The target is a histidine kinase from Pseudomonadota, possibly a single domain of it.

Target sequence: MSTRMTFLRIVLSLLLGASPLSGALFSAPFVGGAAQAQAPKLGNLASFRTIVADSKALLDKNDLPGAKARLKDLETAWDEAEAGLKPRAAADWHTLDKAIDRALTAVRATSPDLGACRSAVDDVVITIDRVAGKP

Starting nanobody, numbered sequentially rather than by an antibody scheme: QVQLQESGGGLVQAGGSLRLSCAASGSTSGLYRMGWYRQAPGKEREQVAGIKRAGRTKYADSVKGRFTISRDNDTVYLQMNSLKPEDTAVYYCAAEDLYSRLKGDDYDYWGQGTQVTVSS

The two are predicted to dock like this:
Amino acid sequence: MSTRMTFLRIVLSLLLGASPLSGALFSAPFVGGAAQAQAPKLGNLASFRTIVADSKALLDKNDLPGAKARLKDLETAWDEAEAGLKPRAAADWHTLDKAIDRALTAVRATSPDLGACRSAVDDVVITIDRVAGKP
Amino acid sequence: QVQLQESGGGLVQAGGSLRLSCAASGSTSGLYRMGWYRQAPGKEREQVAGIKRAGRTKYADSVKGRFTISRDNDTVYLQMNSLKPEDTAVYYCAAEDLYSRLKGDDYDYWGQGTQVTVSS
């Protein structure tokens, strides 16, 4: 029994579009049920995380105008990526979108509170790490 | 609890303009986004425009450049310019709570709809 036999069986199963019933090696469900229990993450969010980290650093320097400008970059990049990300995991996409919207709301307030801004930006980082795919 | 009340629908000739309004009342401080959907006879309901709490907007491709969504406190407006007969539909206001656990459906609250009819 060779490793190549295993690959050939997997490839042949895909070509036939049916589940082979060799129970010892595979009984992989081709339905999304088990995959949905392990719900796919949004994927690689590193570029967004970098922008949020930059924004946090600016808030740590008390540079609110800089943080507002950098968070605008986040808004633009995130909104442009919606069509590619949201279909992967719509619930997780909405969770992160709400966190981003809270941070934008905080920095755009009439009289922004730096503590509230920092907390909202921290929540975005935490949310990214929760909904991202494995690095 | 949130109630949505729509106004501004009606009959207009092609090329004309209408402005829809949606007033939200009740526990509105937690709303994350509001927007407009439409449903034409024999078609599925489609999103027309949305606006989020931070002022972020989104439009269906079919209305970009012609429709503008805006918000003033708890009232959302849809300015519809250069109207076409294919814009004829019932237009629904919708809103989503910030802490909603909705999946699949994007909105917690719906208005009753207002008819927009564009004659050629």

All structures and binding changes described here are computational predictions, not experimental observations.

Problem: Would you expect Tyr32→Asn, in CDR1, to help this binder engage the target?

Solution: No, it is predicted to hinder engagement severely. The binder's Tyr32 hydrogen-bonds to target Asp97 and rests against target Lys98 and Asp101. Asparagine is polar too, but probably lacks the reach and surface to do the same. The variant cannot be placed reliably on the target, so its contacts are unknown. The starting design remains the incumbent, the best design so far.

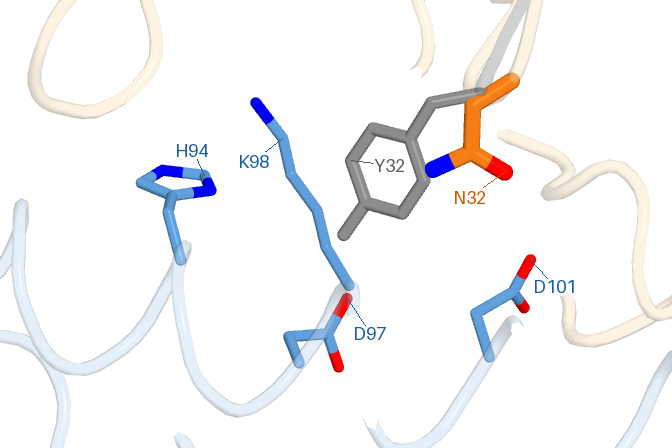
Tyr32→Asn laid onto the earlier pose, with the old side chain gray, the new one orange, and target His94, Asp97, Lys98 and Asp101 blue. Dashes in these pictures mark polar contacts in a single prediction; the discussion ignores those that don't recur across predictions.

Problem: Is Leu31→Ile, in CDR1, tolerated without loss of affinity?

Solution: Yes, with predicted affinity about unchanged. Neither hydrophobic side chain makes lasting contact with the target. Elsewhere, binder Leu98 stops leaning on target Lys98, at no apparent cost. The substitution is not kept.

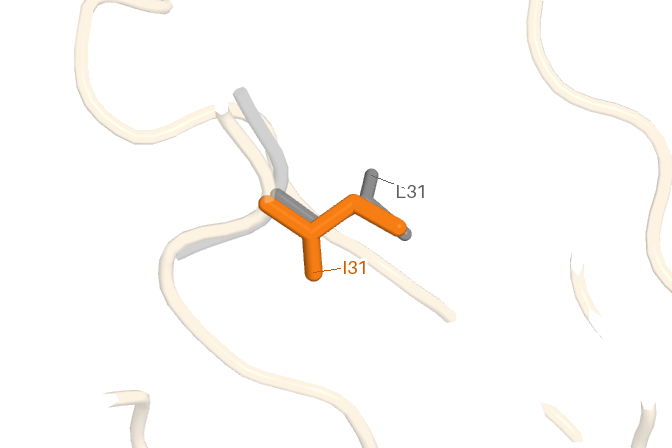
Leu31→Ile, with no target residue near enough to show.

Problem: Could Asp106→Tyr, in CDR3, weaken the interaction with the target?

Solution: Unlikely; the modelled interaction stays similar. Trading a negative charge for an aromatic ring is a big chemical change, but neither residue engages the target consistently, which may be why it matters so little. The incumbent stands.

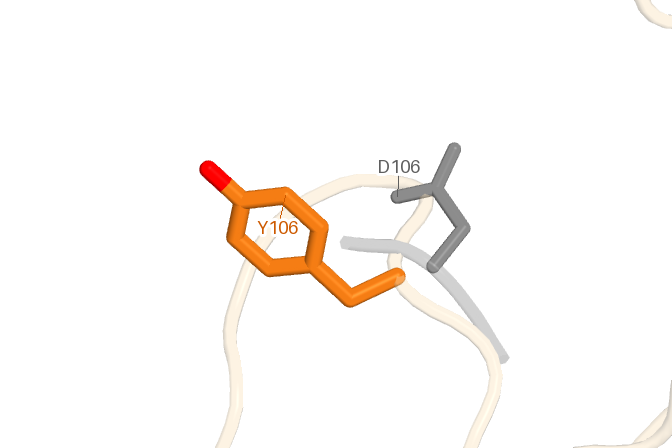
Asp106→Tyr, with the old binder laid onto the new pose and no target residue within range.

Problem: Would ordering Arg56→Lys, in CDR2, give me a better binder than I have now?

Solution: No, it is expected to be a far worse binder. Arg56 forms salt bridges with target Asp79, Asp97 and Asp101, and lies against Glu75 and Leu104. Lysine holds only Asp79, and binder Arg53 also loses its backbone hydrogen bond to target Asp101. Positive charge alone seems insufficient: arginine's broad guanidinium group can span several carboxylates more readily than lysine's compact amine. Arg56 stays.

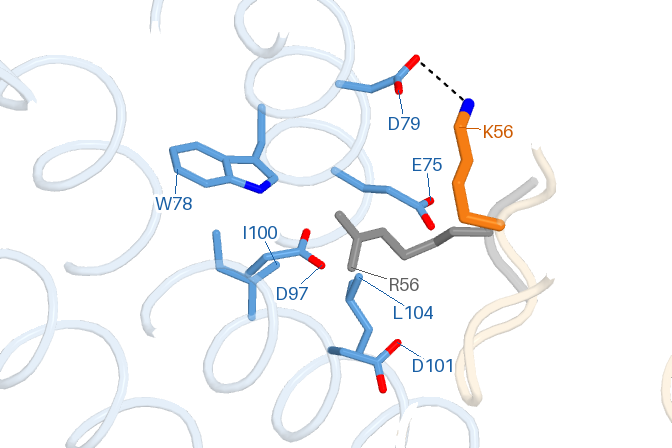
Arg56→Lys among target Glu75, Asp79, Asp97, Asp101 and Leu104.

Problem: Tighter or looser binding after Arg53→Ser, in CDR2?

Solution: Neither, really, according to the prediction. Both residues make a backbone hydrogen bond with target Asp101, so the long, charged side chain appears dispensable here. The incumbent keeps Arg53.

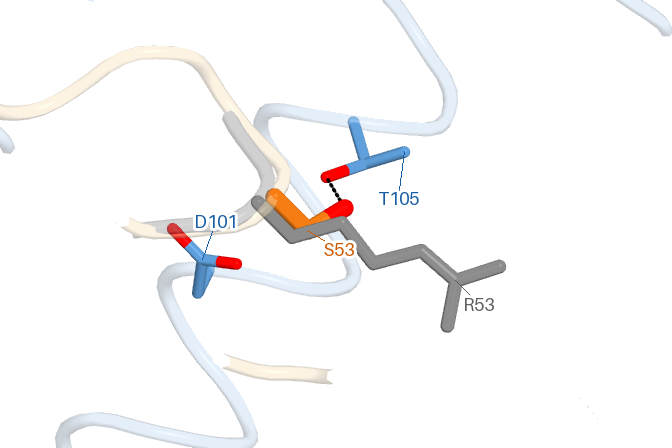
Arg53→Ser beside target Asp101 and Thr105.

Problem: How does the Leu98→Ser variant, altered in CDR3, bind compared with the incumbent?

Solution: It is predicted to bind more tightly. The binder's leucine sits against target Lys98 and Arg102, whereas serine only grazes them. Elsewhere, binder Arg33 is no longer close to the like-charged target Lys86, and binder Arg56 loses contact with target Leu104. Reduced repulsion may help, as may a polar side chain in charged surroundings, but the contacts do not clearly explain the gain. Ser98 is carried forward.

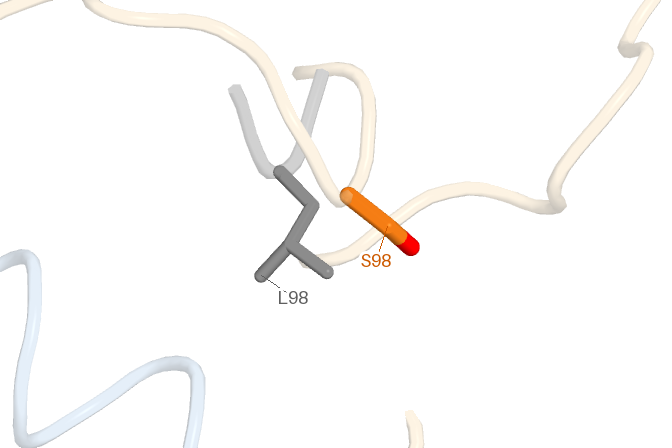
Leu98→Ser, with the old binder laid onto the new pose and no target residue close enough to draw.

Problem: Would you expect Ala54→His, in CDR2, to help this binder engage the target?

Solution: No, computed engagement is weaker. Ala54 makes backbone hydrogen bonds with target Asp101, Thr105 and Arg108, and nestles against Leu104. Histidine contacts all of these, hydrogen-bonding to Thr105 and Arg108, but the binder shifts. Its Arg53 exchanges a backbone bond to target Asp101 for a salt bridge and other contacts, while its Arg56 loses the Asp101 salt bridge and contact with target Glu75. The bulkier ring probably unseats the loop, costing more than the new contacts repay. Ala54 stays.

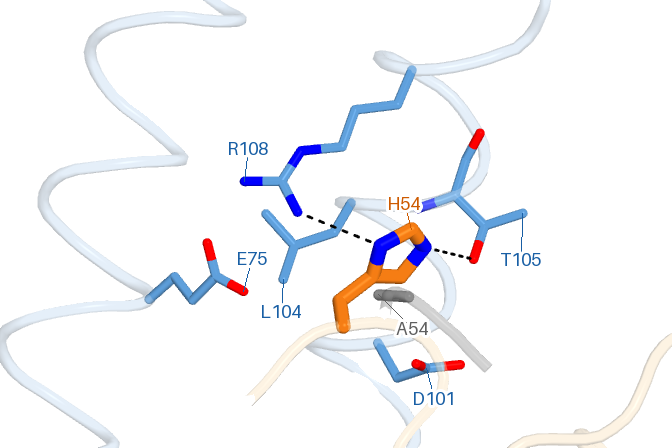
Ala54→His with target Glu75, Asp101, Leu104, Thr105 and Arg108.

Problem: Is Tyr32→Leu, in CDR1, tolerated without loss of affinity?

Solution: No, predicted affinity falls sharply. In the incumbent, Tyr32 fits against target His94, Asp97, Lys98 and Asp101, and hydrogen-bonds to Asp97. Leucine touches only Lys98. The pose moves, and despite some new contacts, backbone hydrogen bonds are lost between binder Ala54 and target Thr105 and between binder Ser100 and target Lys98. Hydrophobicity alone seems a poor replacement for the ring and its hydroxyl. The incumbent is unchanged.

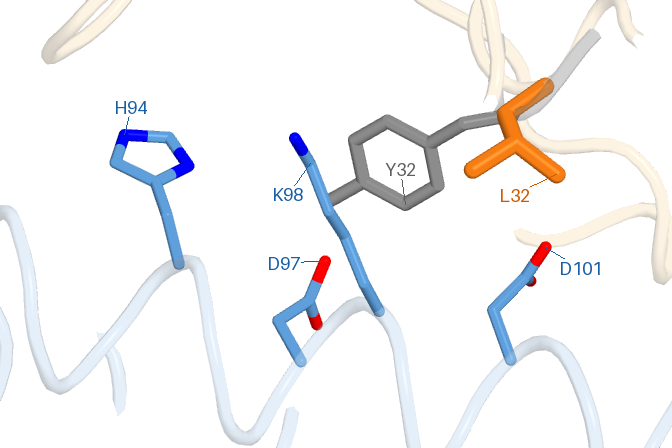
Tyr32→Leu facing target His94, Asp97, Lys98 and Asp101.

Problem: Could Asp106→Arg, in CDR3, weaken the interaction with the target?

Solution: Unlikely; its strength is expected to stay similar. Aspartate merely brushes target Arg4, and arginine finds no stable partner. Binder Arg56 picks up contacts with target Asp97, Asp101 and Leu104, without evident benefit. Tolerance of both tyrosine and a reversed charge suggests that position 106 is peripheral. Asp106 is retained.

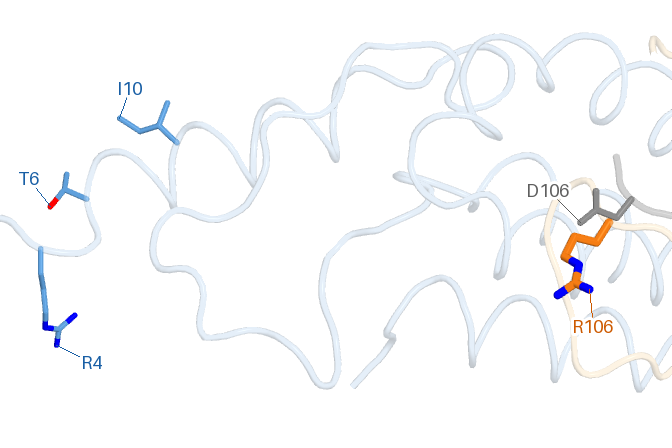
Asp106→Arg near target Arg4, Thr6 and Ile10.

Problem: Would ordering Leu102→Phe, in CDR3, give me a better binder than I have now?

Solution: Yes, a better binder is predicted. Leucine lies against target Arg4; with phenylalanine the pose shifts, and the ring settles onto target Ala90, Ala91 and His94. Small alanines and a histidine ring plausibly offer a good helical surface for a flat aromatic group. Binder Arg56 also gains a hydrogen bond to the backbone of target Asp97 and contacts with Asp101 and Leu104, which may contribute. Phe102 joins Ser98 in the incumbent.

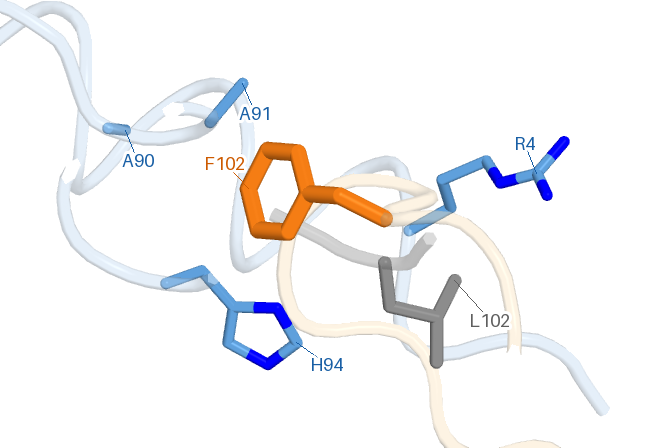
Leu102→Phe with target Arg4, Ala90, Ala91 and His94.

Problem: Tighter or looser binding after Tyr32→Glu, in CDR1?

Solution: Much looser, as modelled. Tyrosine's packing along the helix and its hydrogen bond to target Asp97 disappear, and glutamate brings a negative charge close to target Asp101. The pose changes, breaking backbone hydrogen bonds between binder Arg56 and target Asp97 and between the binder's own Asp97 and target Lys98. Repulsion probably compounds the loss of the ring. Tyr32 stays.

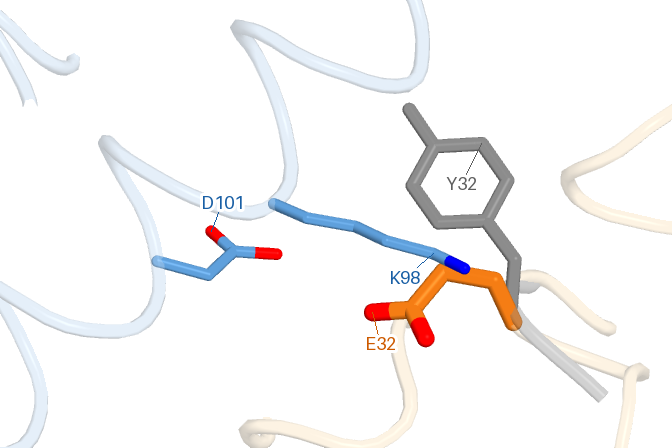
Tyr32→Glu near target Lys98 and Asp101, with the old binder laid onto the new pose.

Problem: With Phe102 now in the binder, is Tyr32→Leu tolerated without loss of affinity?

Solution: No, the predicted loss is again large. Of tyrosine's target partners, His94, Asp97, Lys98 and Asp101, leucine keeps only Lys98. The binder shifts, losing the same backbone bonds as in the previous step, and its Lys52 takes over from Arg56 in packing against target Asp101. The altered CDR3 apparently cannot make up for the missing tyrosine, and the incumbent stands.

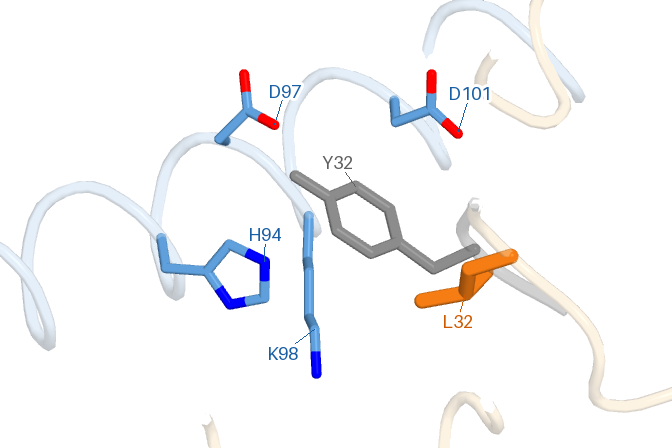
Tyr32→Leu alongside target His94, Asp97, Lys98 and Asp101.

Problem: How does the Asp105→Asn variant, altered in CDR3, bind compared with the incumbent?

Solution: It is computed to bind about as well. Aspartate has only marginal contact with target Lys86 in this design, and its neutral counterpart has no persistent contact at all. The charge seems to add little, and the substitution is not adopted.

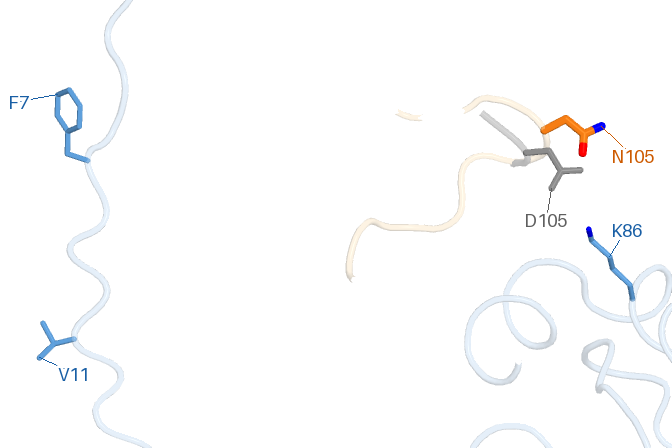
Asp105→Asn with target Phe7, Val11 and Lys86.

Problem: Would you expect Tyr32→Gln, in CDR1, to help this binder engage the target?

Solution: No, it is predicted to hinder engagement greatly. Glutamine still meets target Lys98 and Asp101, but gives up His94 and Asp97, including the hydrogen bond. Binder Arg56 also loses some of its contacts with target Asp97, Asp101 and Leu104. Since this neutral residue fares badly too, charge is unlikely to be glutamate's only drawback; the common factor is loss of the hydroxyl-bearing ring. Tyr32 remains.

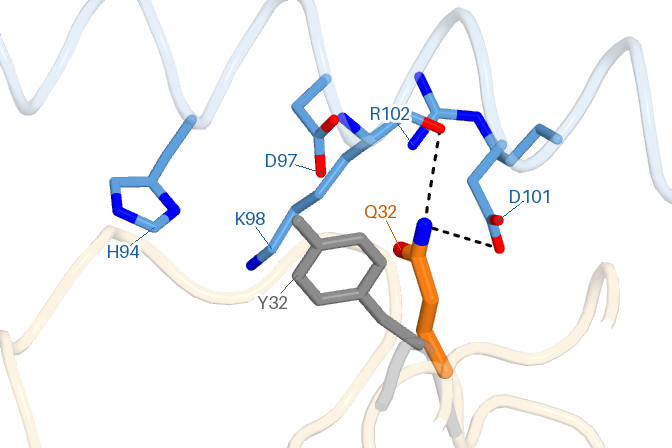
Tyr32→Gln beside target His94, Asp97, Lys98, Asp101 and Arg102.

Problem: Is Ser98→Tyr, in CDR3, tolerated without loss of affinity?

Solution: Yes, and predicted affinity even improves. In the incumbent, serine offers just a backbone hydrogen bond with target Arg102. Tyrosine lies along target Lys98 and Arg102, makes a backbone hydrogen bond with Lys98, and hydrogen-bonds to Asp101. It seems to combine the packing of the original leucine with a polar tip suited to this charged patch. Tyr98 is carried forward with Phe102.

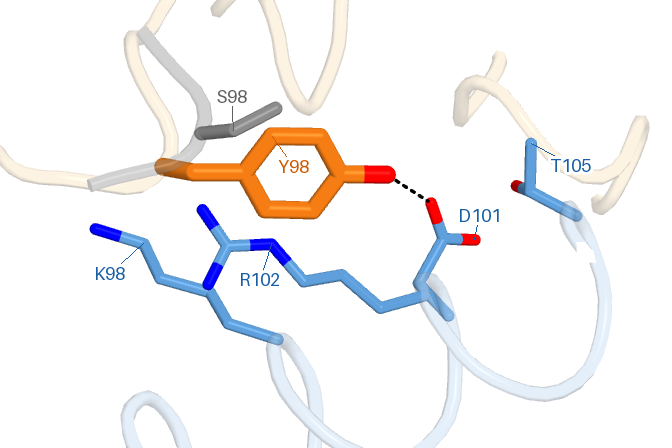
Ser98→Tyr with target Lys98, Asp101, Arg102 and Thr105.

Problem: Could Tyr98→Pro, in CDR3, weaken the interaction with the target?

Solution: Yes, the modelled interaction weakens. Proline hardly reaches target Lys98, and tyrosine's packing and its hydrogen bonds with target Lys98 and Asp101 are gone. Proline has neither a hydroxyl nor a backbone amide hydrogen, and it may also constrain the loop unfavorably. The incumbent keeps Tyr98.

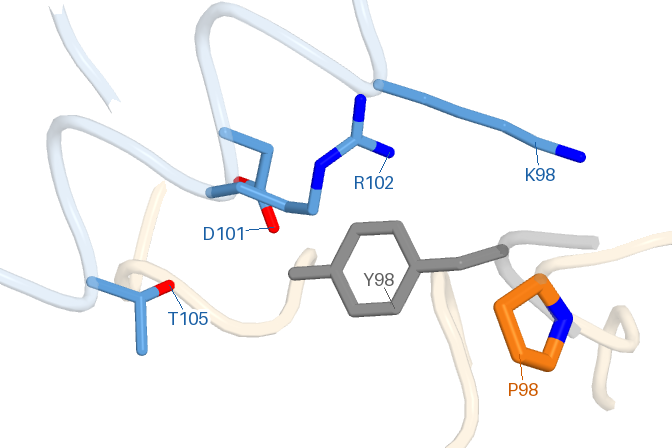
Tyr98→Pro opposite target Lys98, Asp101, Arg102 and Thr105.

Problem: Would ordering Arg56→Tyr, in CDR2, give me a better binder than I have now?

Solution: No, the prediction is a worse binder. Tyrosine simply rests on target Asp79, forfeiting arginine's salt bridges to Asp79, Asp97 and Asp101 and its contact with Glu75 and Leu104. Binder Lys52 gains a salt bridge to target Asp79 and contact with Asp97, perhaps compensating in part. As with lysine, the likely shortcoming is a failure to span the acidic cluster. Arg56 is retained.

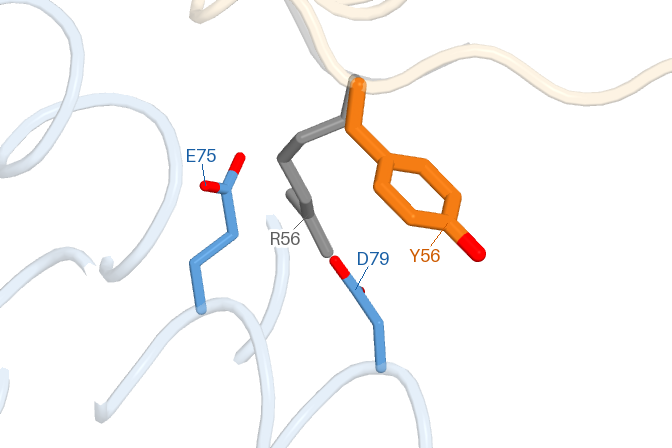
Arg56→Tyr near target Glu75 and Asp79, with the old binder laid onto the new pose.

Problem: Tighter or looser binding after Ser100→Ile, in CDR3?

Solution: Neither, really; computed binding is about the same. The backbone hydrogen bond with target Lys98 survives the change from a small polar side chain to a branched hydrophobic one, suggesting that the main chain does the work. The incumbent keeps Ser100.

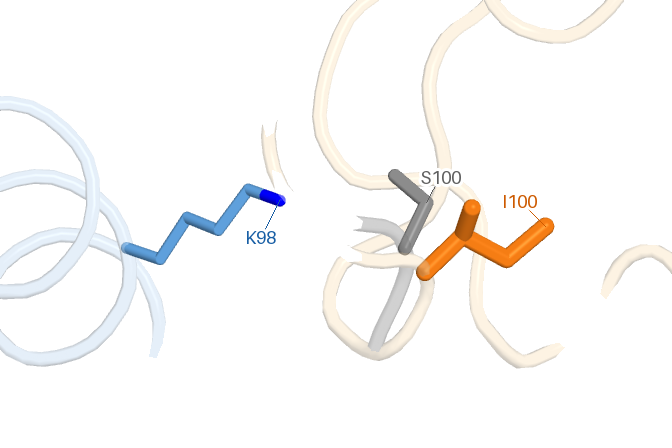
Ser100→Ile next to target Lys98.

The best design overall carries Leu98→Tyr/Leu102→Phe. It is predicted to bind far better than the starting nanobody, and its interface is modelled with confidence.

Final sequence: QVQLQESGGGLVQAGGSLRLSCAASGSTSGLYRMGWYRQAPGKEREQVAGIKRAGRTKYADSVKGRFTISRDNDTVYLQMNSLKPEDTAVYYCAAEDYYSRFKGDDYDYWGQGTQVTVSS

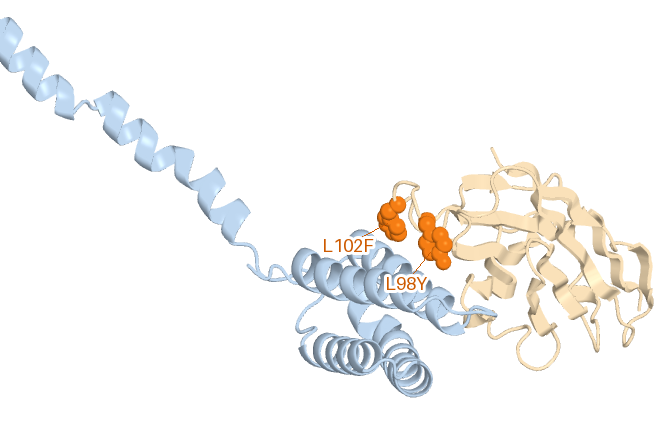
The final complex, with the target pale blue, the binder pale orange and the side chains from Leu98→Tyr/Leu102→Phe as orange spheres.

The predictions favor a binder that lays aromatic rings along the target helix from Ala90 to Arg108 and matches the charges around it. At binder position 32 they strongly favor tyrosine, which combines broad packing with a hydrogen bond to target Asp97. At position 56 they favor arginine, bridging target Asp79, Asp97 and Asp101. In CDR3, the preferred residues are Tyr98, against target Lys98, Asp101 and Arg102, and Phe102, over target Ala90, Ala91 and His94. A small alanine at position 54 appears to keep CDR2 well seated.

The final model also has salt bridges from binder Lys52, Lys58 and Glu96 to target Asp97, Glu82 and Lys98, respectively, and binder Tyr99 engages target Arg102, though no step tests these positions. Binder Asp105 pairs with target Lys86 in that model, but removing its charge in an earlier design makes little predicted difference. The substitutions tried at binder positions 53 and 100, which bond through the backbone, and at the peripheral 31 and 106 are likewise neutral.

The predictions argue against replacing binder Tyr32 with aliphatic, amide or acidic side chains, treating lysine or tyrosine as a stand-in for Arg56, adding histidine's bulk at 54, or putting proline at 98.